Target, a PAS domain-containing protein from Emcibacter (the sequence may be one domain of it): MFKSPVNLSDIESNVLKELFLYWCKIRGARSIPRRKDFRPIDVPHLLPYIAMVNVEQDTKKYQIRLVGTETAEVTGKSIIGQYLDDIPGMSKSVDRFDWVVKEKLPYLYHGRLSWSEKDFLEYDALGLPFSNDNFAVNIIMAGLVYSFPSETVCEETEASCLWERFGR
Starting binder, a nanobody: QVQLQESGGGLVQPGGSLRLSCAASGSISDFDDVGWYRQPPGKQREWVATIIDGVIINYADSVKGRFAISRDNAKNTVYLQMNDLKPEDTAVYYCNAYKDFRQSWGQGTQVTVSS

Folding the sequences together gives this model.
Amino acid sequence: MFKSPVNLSDIESNVLKELFLYWCKIRGARSIPRRKDFRPIDVPHLLPYIAMVNVEQDTKKYQIRLVGTETAEVTGKSIIGQYLDDIPGMSKSVDRFDWVVKEKLPYLYHGRLSWSEKDFLEYDALGLPFSNDNFAVNIIMAGLVYSFPSETVCEETEASCLWERFGR
Amino acid sequence: QVQLQESGGGLVQPGGSLRLSCAASGSISDFDDVGWYRQPPGKQREWVATIIDGVIINYADSVKGRFAISRDNAKNTVYLQMNDLKPEDTAVYYCNAYKDFRQSWGQGTQVTVSS
């Protein structure tokens, strides 16, 4: 499930709500904040849940620069320095980042971790653009929170039943 | 645009230590991130460690607990302290910096861990 514009009421995770509010705060009157407006010292408790991605302007490729400790539990740290196009299963994430670069807007996404060895998890992703010239998106910060699909258990029909029950 | 120069590589026995240096031509306080990558023989370049905004530090799992990245703003130099070196740490080590939407690479320095 993909949503834009992002409304605070659409965000279920308290961590992602805080991250979205922080992004709104640091951008102020600008349409999107600058990379330098992000100050890790102001939000140390959010850092575990983020990934930061450089948008190469010439190639339109996405290179991973930072992965927080909670995010690394499902991505691994070995992806730092890699390009999203080179990581198997990332085509939908690339499509969403392409959308962010084009529209210069945040998005909210809920889905399954099909691109991770922990593909039994669901996740909420908050995609947040950054721009140093208020024109081109240069950085995308992804906020990521993972959960077990545990609300309803279908002991006979495992994966498909769980996805149908969460219906997102 | 930014010039980076590594030094401190060499031959060392397993269990030994080395400290790599990366000298920058500009102020490293202006960099979004600075890090180290390595290219083992016959393999692709891989990430080792990064320091972001001068405060956020990440390590590859293969080096965590053995390597330490640091920087000295006064000398515009980033360091990689490598302890408990293993044969699999043999590689050309590269400094990488990200500034002004562009990354820059140093020339590399050879580290060889051999008994």

Binder residues are numbered sequentially along the chain shown, not by an antibody scheme. All structures and binding outcomes described here were computed, not measured, and may be mistaken.

The nanobody sat on a target surface of mixed character. Arg35, Arg65 and Lys77 gave it positive charge, Pro40, Leu47 and Leu66 formed a greasy patch, and Asn54, Asn132 and Asn138 offered polar groups. In the starting model, the binder's Asp33 in CDR1 formed a salt bridge with the target's Arg65, and Asn96 and Gln103 in CDR3 hydrogen-bonded to the same arginine. In CDR2, Asp53 paired with Arg35 and lay against Pro40, while Ile52 and Ile56 covered the greasy patch. Tyr98 and Phe101 in CDR3 lay over the asparagines. This design was the first reference, and each round was compared with the reference of its time.

The first round put proline in place of Asp32, in CDR1. All told, the variant was predicted to bind the target far more weakly, and the reference stayed. Asp32 had made only slight contact with the target's Arg35, and the model found no reliable placement for the proline version. Losing a negative charge near an arginine probably hurt, though so faint a contact does not account for the size of the drop.

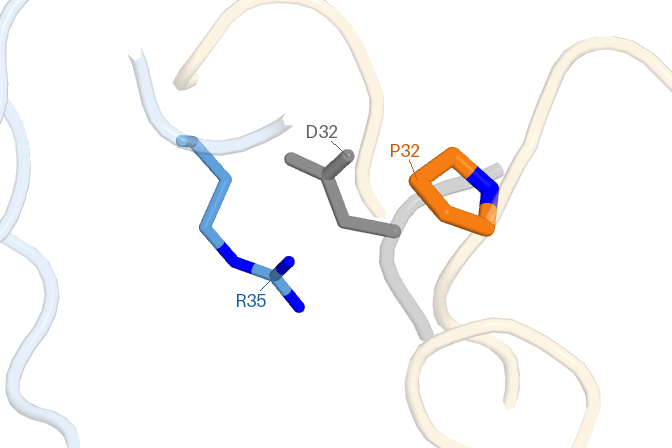
Proline in place of Asp32 near the target's Arg35, with the old side chain in gray, the new one in orange and target residues in blue. The close-ups each come from a single predicted structure, whose polar contacts are dashed; the description keeps to bonds found in a majority of the models.

The next round put valine in place of Ile52, in CDR2. Computed scoring placed it below the reference, which was kept. Ile52 had rested against the target's Leu66, whereas the valine variant gave no dependable pose to read contacts from. Valine is the smaller side chain, so it probably filled the space beside Leu66 less well.

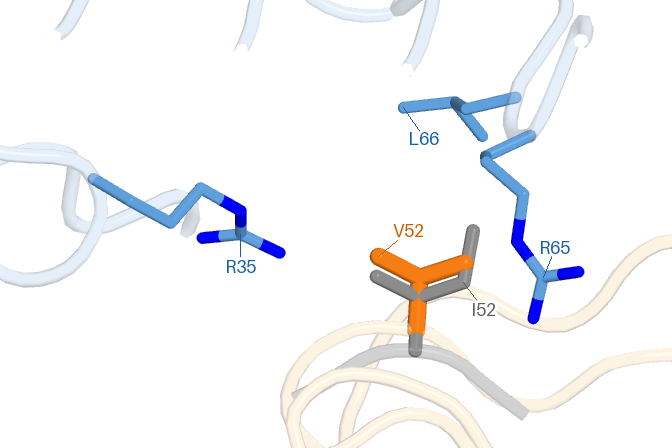
Valine in place of Ile52, with the target's Arg35, Arg65 and Leu66.

Two substitutions then came together: serine in place of Asp33 in CDR1, and methionine in place of Gln103 in CDR3. Per the model, binding moved sharply downward relative to the reference, which was retained. Asp33 had supplied a salt bridge and Gln103 a hydrogen bond, both to the target's Arg65, and the double variant could not be placed with confidence. Removing a charge and a polar group from around one arginine plausibly did the damage, but this round could not divide the blame.

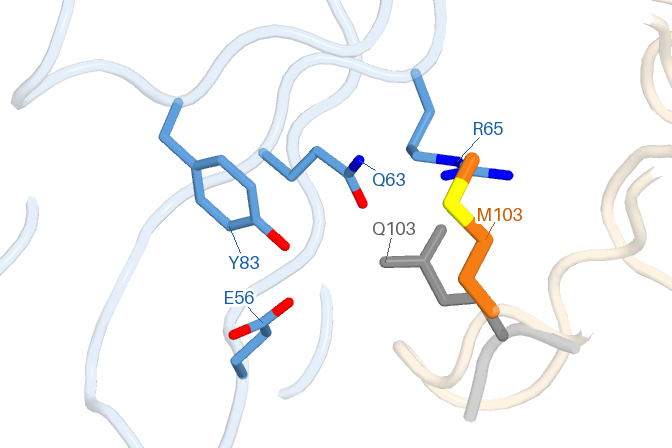
Methionine in place of Gln103, laid onto the earlier pose, with the target's Glu56, Gln63, Arg65 and Tyr83.

Leucine in place of Gln103 followed, on its own. Had it gone ahead, the reference would by prediction have been much the better binder, so the reference did not change. Gln103 had hydrogen-bonded to the target's Arg65, and with leucine the model again failed to settle on a pose. Leucine's side chain cannot hydrogen-bond, which probably left Arg65 without a polar partner.

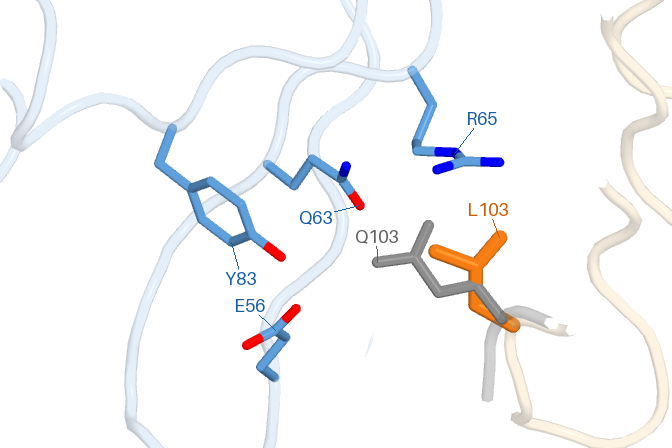
Leucine in place of Gln103, laid onto the earlier pose, with the target's Glu56, Gln63, Arg65 and Tyr83.

Next came valine in place of Asn96, at the start of CDR3. Versus the reference, it was predicted to bind far worse, and it was set aside. Asn96 had hydrogen-bonded to the target's Arg65, and the valine variant had no trustworthy pose. The likely reason is polarity: valine offers an arginine nothing to bond with.

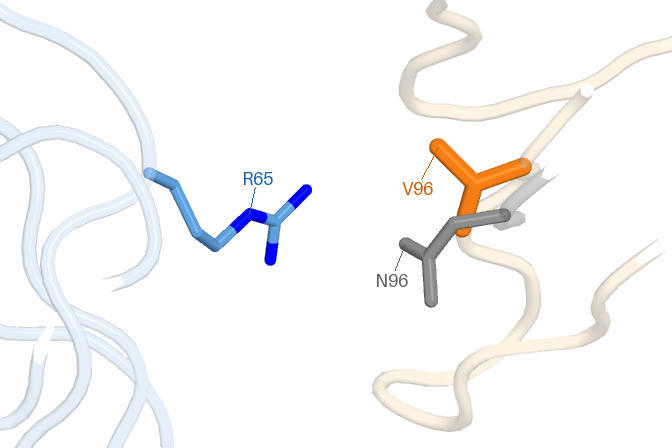
Valine in place of Asn96, beside the target's Arg65.

The following round paired phenylalanine in place of Ile52, in CDR2, with glycine in place of Phe101, in CDR3. All told, the double variant was predicted to bind the target more strongly, and it became the reference. Phe52 kept the contact with the target's Leu66 and added Arg35 and Met52. Gly101 gave up Phe101's packing on Asn132 and Asn138, leaving only slight contact with Val55, Glu56 and Gln57. Elsewhere, Asp32 gained a salt bridge with Arg35, and Asn58 came to rest on Ile80. The larger aromatic side chain at position 52 may have helped by covering more surface, but the two changes were never separated.

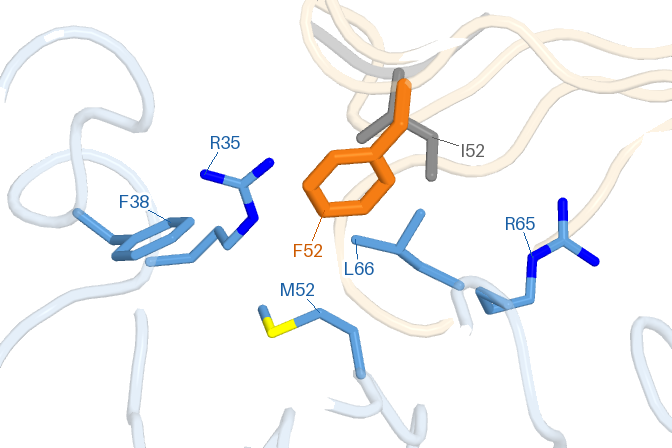
Phenylalanine in place of Ile52, with the target's Arg35, Phe38, Met52, Arg65 and Leu66.

Phenylalanine in place of Thr50, in CDR2, was next. Computed scoring placed it below the reference, which held. Thr50 had only grazed the target's Arg65 and Ile80; Phe50 packed firmly on both, and Asp53 gained packing on Arg35. In exchange, Asn58 lost its contact with Ile80. The bulkier ring may have crowded its neighbor there, though the contacts alone do not settle it.

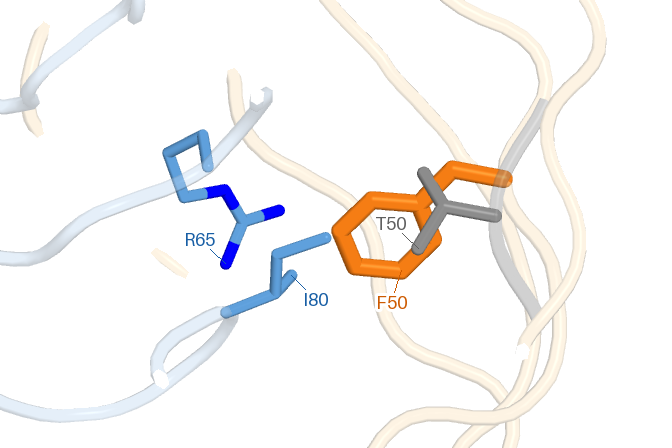
Phenylalanine in place of Thr50, with the target's Arg65 and Ile80.

The next round placed tryptophan in place of Asp33. Per the model, binding moved sharply downward relative to the reference, and the substitution was dropped. Asp33 had both packed on the target's Arg65 and formed a salt bridge with it. No credible pose emerged for the tryptophan. An uncharged ring cannot replace that salt bridge, which is the probable cause.

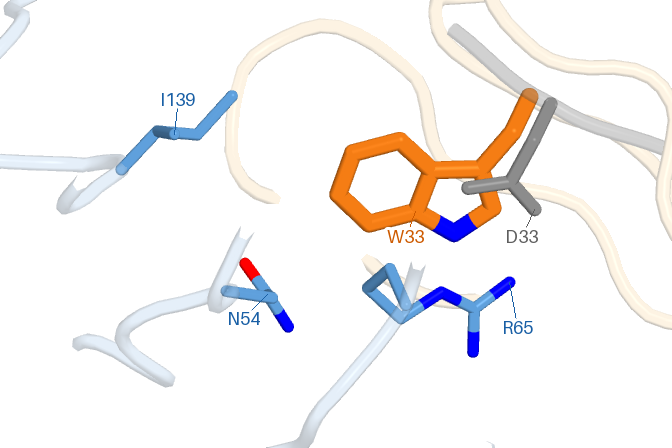
Tryptophan in place of Asp33, with the target's Asn54, Arg65 and Ile139.

Two CDR changes were then combined: leucine in place of Asp33 and histidine in place of Tyr98. Had the pair gone ahead, the reference would by prediction have been much the better binder, so it remained. Asp33 had held its salt bridge with the target's Arg65, while Tyr98 had packed on Asn54 and Arg65. The variant's placement was too uncertain to compare. Losing the charge at position 33 probably contributed; what histidine did could not be told from this pair.

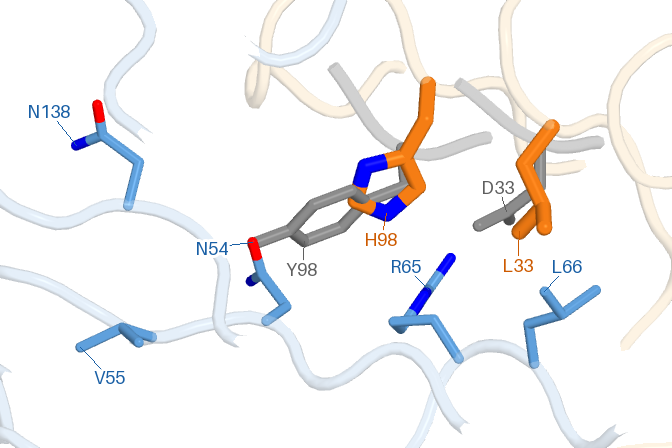
Leucine in place of Asp33 and histidine in place of Tyr98, with the target's Asn54, Val55, Arg65, Leu66 and Asn138.

Glycine in place of Tyr98, in CDR3, came next. Versus the reference, it was predicted to bind far better, and it was carried forward. Tyr98 had packed on the target's Asn54 and Arg65; Gly98 kept only a light touch on Arg65. Asp100 gained contact with Asn132, Trp47 lost its packing on Lys77, and Lys64 no longer sat close to that like-charged lysine. Removing a bulky side chain may have let the interface settle better, but the listed contacts do not fully explain so large a gain.

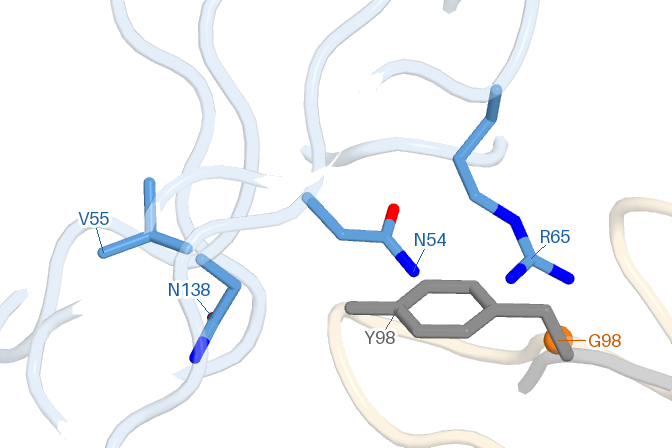
Glycine in place of Tyr98, with the target's Asn54, Val55, Arg65 and Asn138.

The next variant carried tryptophan in place of Ile56, in CDR2, and tyrosine in place of Gly101, in CDR3. All told, it was predicted to bind the target far more weakly, and the reference stood. Trp56 kept Ile56's contacts with the target's Pro40, Leu47 and Leu66 and added Ile50. Tyr101 hydrogen-bonded to the backbone of Arg35 and packed on Arg35, Asn132, Asn138 and Ile139, where Gly101 had made only glancing contact. Phe52 also gained Phe38 and Pro40, but Asn58 lost Ile80 and Asp100 lost Asn132. Two large side chains may have cost more in crowding than their contacts returned; which mattered more was left open.

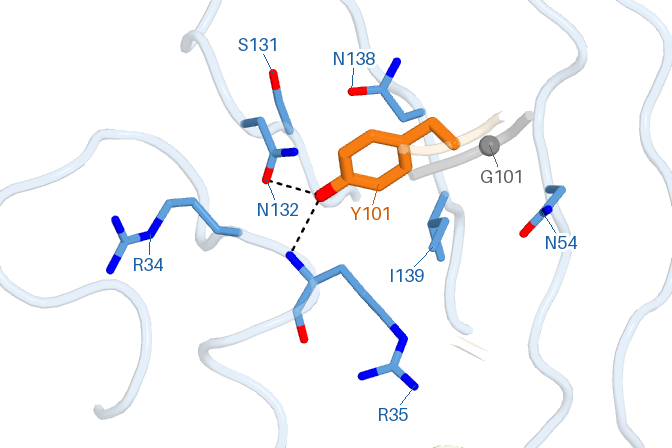
Tyrosine in place of Gly101, with the target's Arg34, Arg35, Asn54, Ser131, Asn132, Asn138 and Ile139.

Tyrosine in place of Asp53, in CDR2, followed. Computed scoring placed it below the reference, which was kept. Asp53 had formed a salt bridge with the target's Arg35 and packed on Pro40. Tyr53 packed on both, and on Phe38 and Met52 besides, but carried no charge. The added packing apparently did not repay the lost salt bridge.

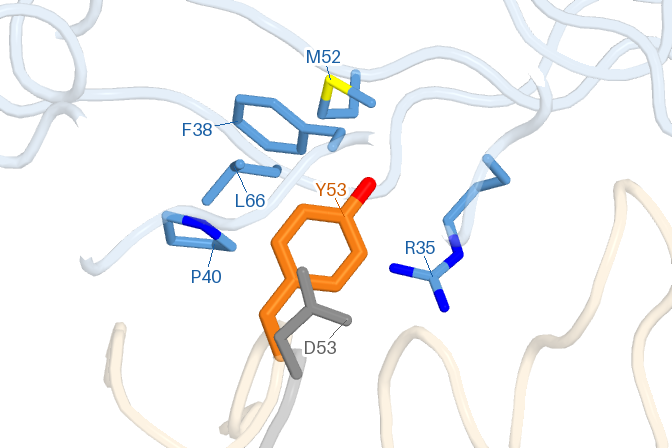
Tyrosine in place of Asp53, with the target's Arg35, Phe38, Pro40, Met52 and Leu66.

Isoleucine in place of Val34, in CDR1, was the next substitution. Per the model, binding moved neither up nor down to any real degree, and the reference was left as it was. Neither side chain made a lasting contact with the target. Two similar greasy side chains away from the interface would be expected to behave alike.

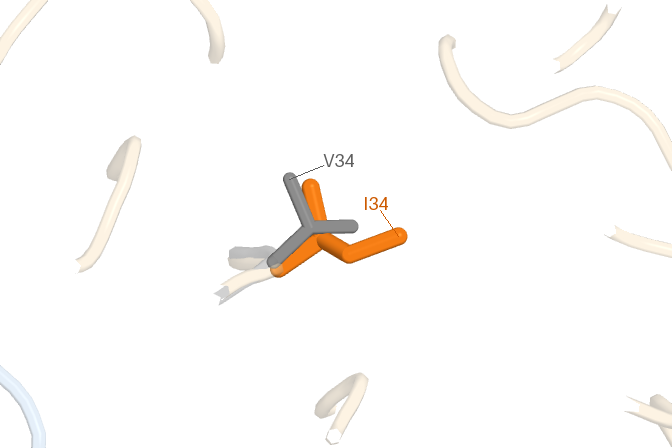
Isoleucine in place of Val34, with no target residue close enough to be drawn.

Serine then went in place of Asp100, in CDR3. Had it gone ahead, the reference would by prediction have been the better binder, so nothing was carried forward. Asp100 had packed on the target's Asn132, and Ser100 hydrogen-bonded to that same residue. On contacts alone this looks like a fair trade, so they do not explain the drop; the loss of negative charge is one possible reason.

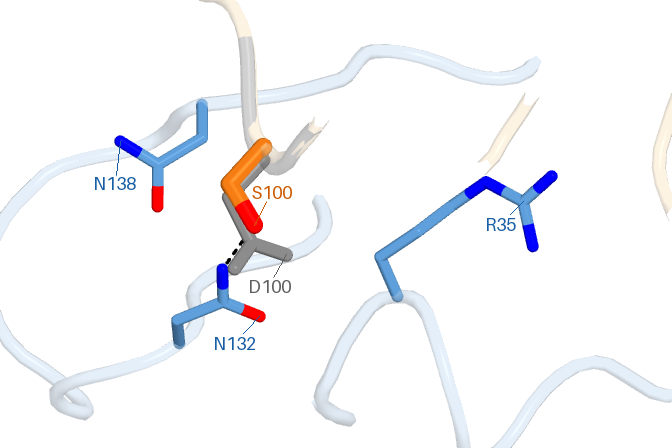
Serine in place of Asp100, with the target's Arg35, Asn132 and Asn138.

The next round returned to position 98, with tryptophan in place of Gly98. Versus the reference, it was predicted to bind worse, and it was not adopted. Gly98 had barely met the target's Arg65, whereas Trp98 packed on Asn54, Glu56, Gln63 and Arg65 and hydrogen-bonded to Gln63. Yet Gln103 lost its hydrogen bonds to Gln63 and Arg65, and Asp32 exchanged its salt bridge with Arg35 for a backbone hydrogen bond. The large ring probably displaced more valuable polar contacts than it supplied.

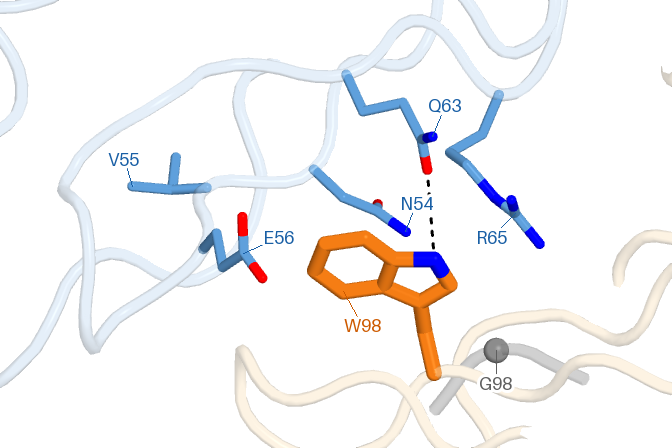
Tryptophan in place of Gly98, with the target's Asn54, Val55, Glu56, Gln63 and Arg65.

Leucine in place of Gln103 was tried again, now on the newer reference. All told, the variant was predicted to bind the target far more weakly, and the reference was unchanged. Gln103 had hydrogen-bonded to the target's Glu56, Gln63, Arg65 and Tyr83. Leu103 merely packed on Asn54 and Glu56, and Lys64 again came close to the like-charged Lys77. A greasy side chain probably left several polar groups unsatisfied.

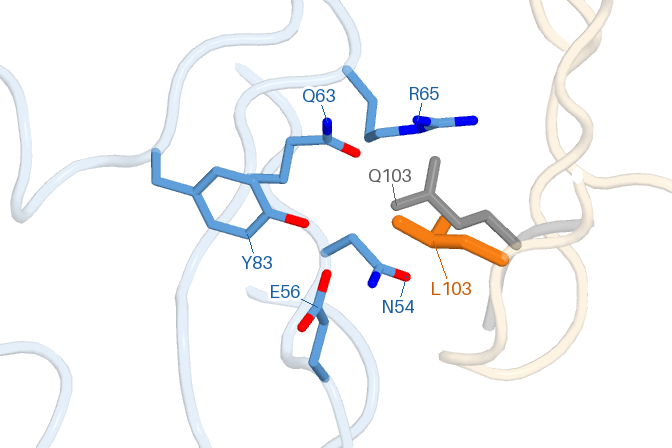
Leucine in place of Gln103, with the target's Asn54, Glu56, Gln63, Arg65 and Tyr83.

Asparagine in place of Gly101 came next. Computed scoring placed it below the reference, which stayed. Gly101 had only brushed past the target, near residues such as Val55 and Asn138. Asn101 packed on those two and hydrogen-bonded to the backbone of Val55. The contacts improved while the prediction fell, so they do not explain it; a side chain may simply be too large for this spot.

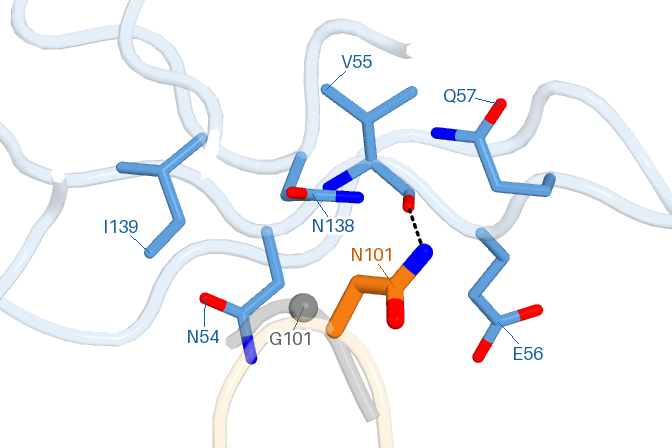
Asparagine in place of Gly101, with the target's Asn54, Val55, Glu56, Gln57, Asn138 and Ile139.

Leucine in place of Tyr59, at the end of CDR2, followed. Per the model, binding moved upward relative to the reference, and the variant replaced it. Tyr59 had made no steady contact with the target; at Leu59, the backbone hydrogen-bonded to Lys77. The whole pose shifted. Asp32 gained a backbone hydrogen bond to Arg35, and Asp33 packed on Met52 and Arg65, while Ile56 lost Pro40, Leu47 and Leu66. With so much moving at once, the contacts do not show why leucine itself should help.

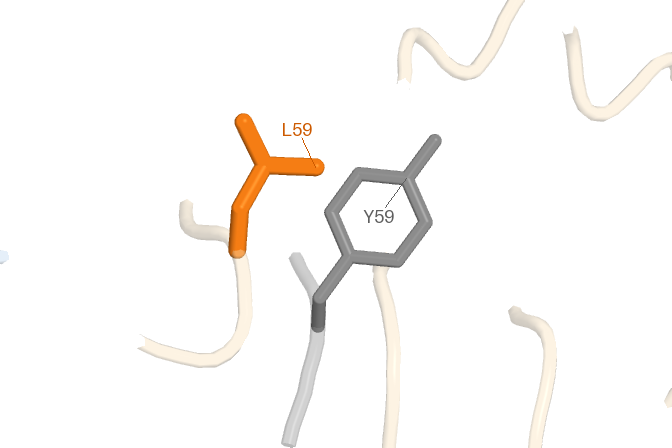
Leucine in place of Tyr59, with no target residue close enough to be drawn.

That last variant was the best design overall, predicted to bind far better than the starting nanobody. It carried Phe52, Leu59, Gly98 and Gly101, and its interface was modelled with confidence. Phe52 lay across the target's greasy patch, with Val55 and Ile57 alongside it, covering ground that Ile56 had given up. Asp61 formed a salt bridge with Lys77.

Final design: QVQLQESGGGLVQPGGSLRLSCAASGSISDFDDVGWYRQPPGKQREWVATIFDGVIINLADSVKGRFAISRDNAKNTVYLQMNDLKPEDTAVYYCNAGKDGRQSWGQGTQVTVSS

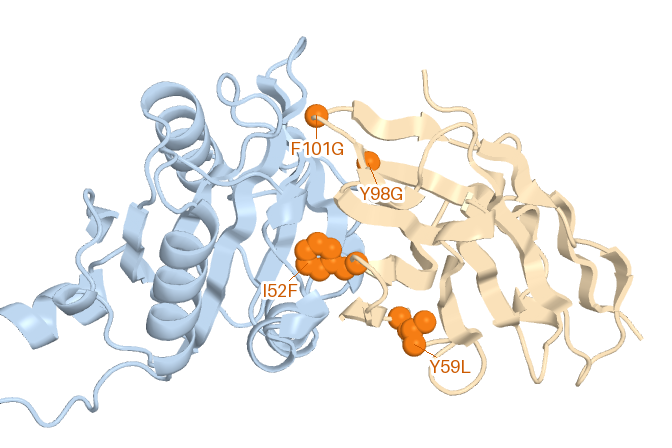
The whole final complex, with the target in pale blue, the binder in pale orange and the side chains that differ from the start as orange spheres.

For this target, the predictions favor meeting its positive charges with acids. Asp33 belongs opposite Arg65: every variant that removed it fell far behind, though only tryptophan was tested there alone. Asp53 is favored opposite Arg35, where tyrosine's extra packing was not enough. Asp32 also faces Arg35, and proline there was strongly disfavored. Asp100 was preferred to serine, for reasons the contacts leave unclear.

Arg65 also calls for polar side chains from CDR3. Asn96 and Gln103 are best kept, since valine at the first and leucine at the second, tried on two different references, were both predicted to cost a great deal.

The greasy patch around Leu66 favors a side chain of good size at position 52. Valine fell short of isoleucine, and phenylalanine was part of an improvement, though one shared with glycine at position 101. Bulk was not welcome everywhere: phenylalanine at position 50 lost ground.

Positions 98 and 101 are predicted to do best as glycine. At 98, both tyrosine and tryptophan did worse despite touching more of the target. At 101, asparagine did worse alone and tyrosine did worse alongside a second change. Leucine is favored over tyrosine at position 59, while position 34 seems indifferent to a small greasy swap. Above all, the predictions advise against trading a charged or polar partner of Arg35 or Arg65 for greasy bulk, and against judging a substitution by how much new contact it makes.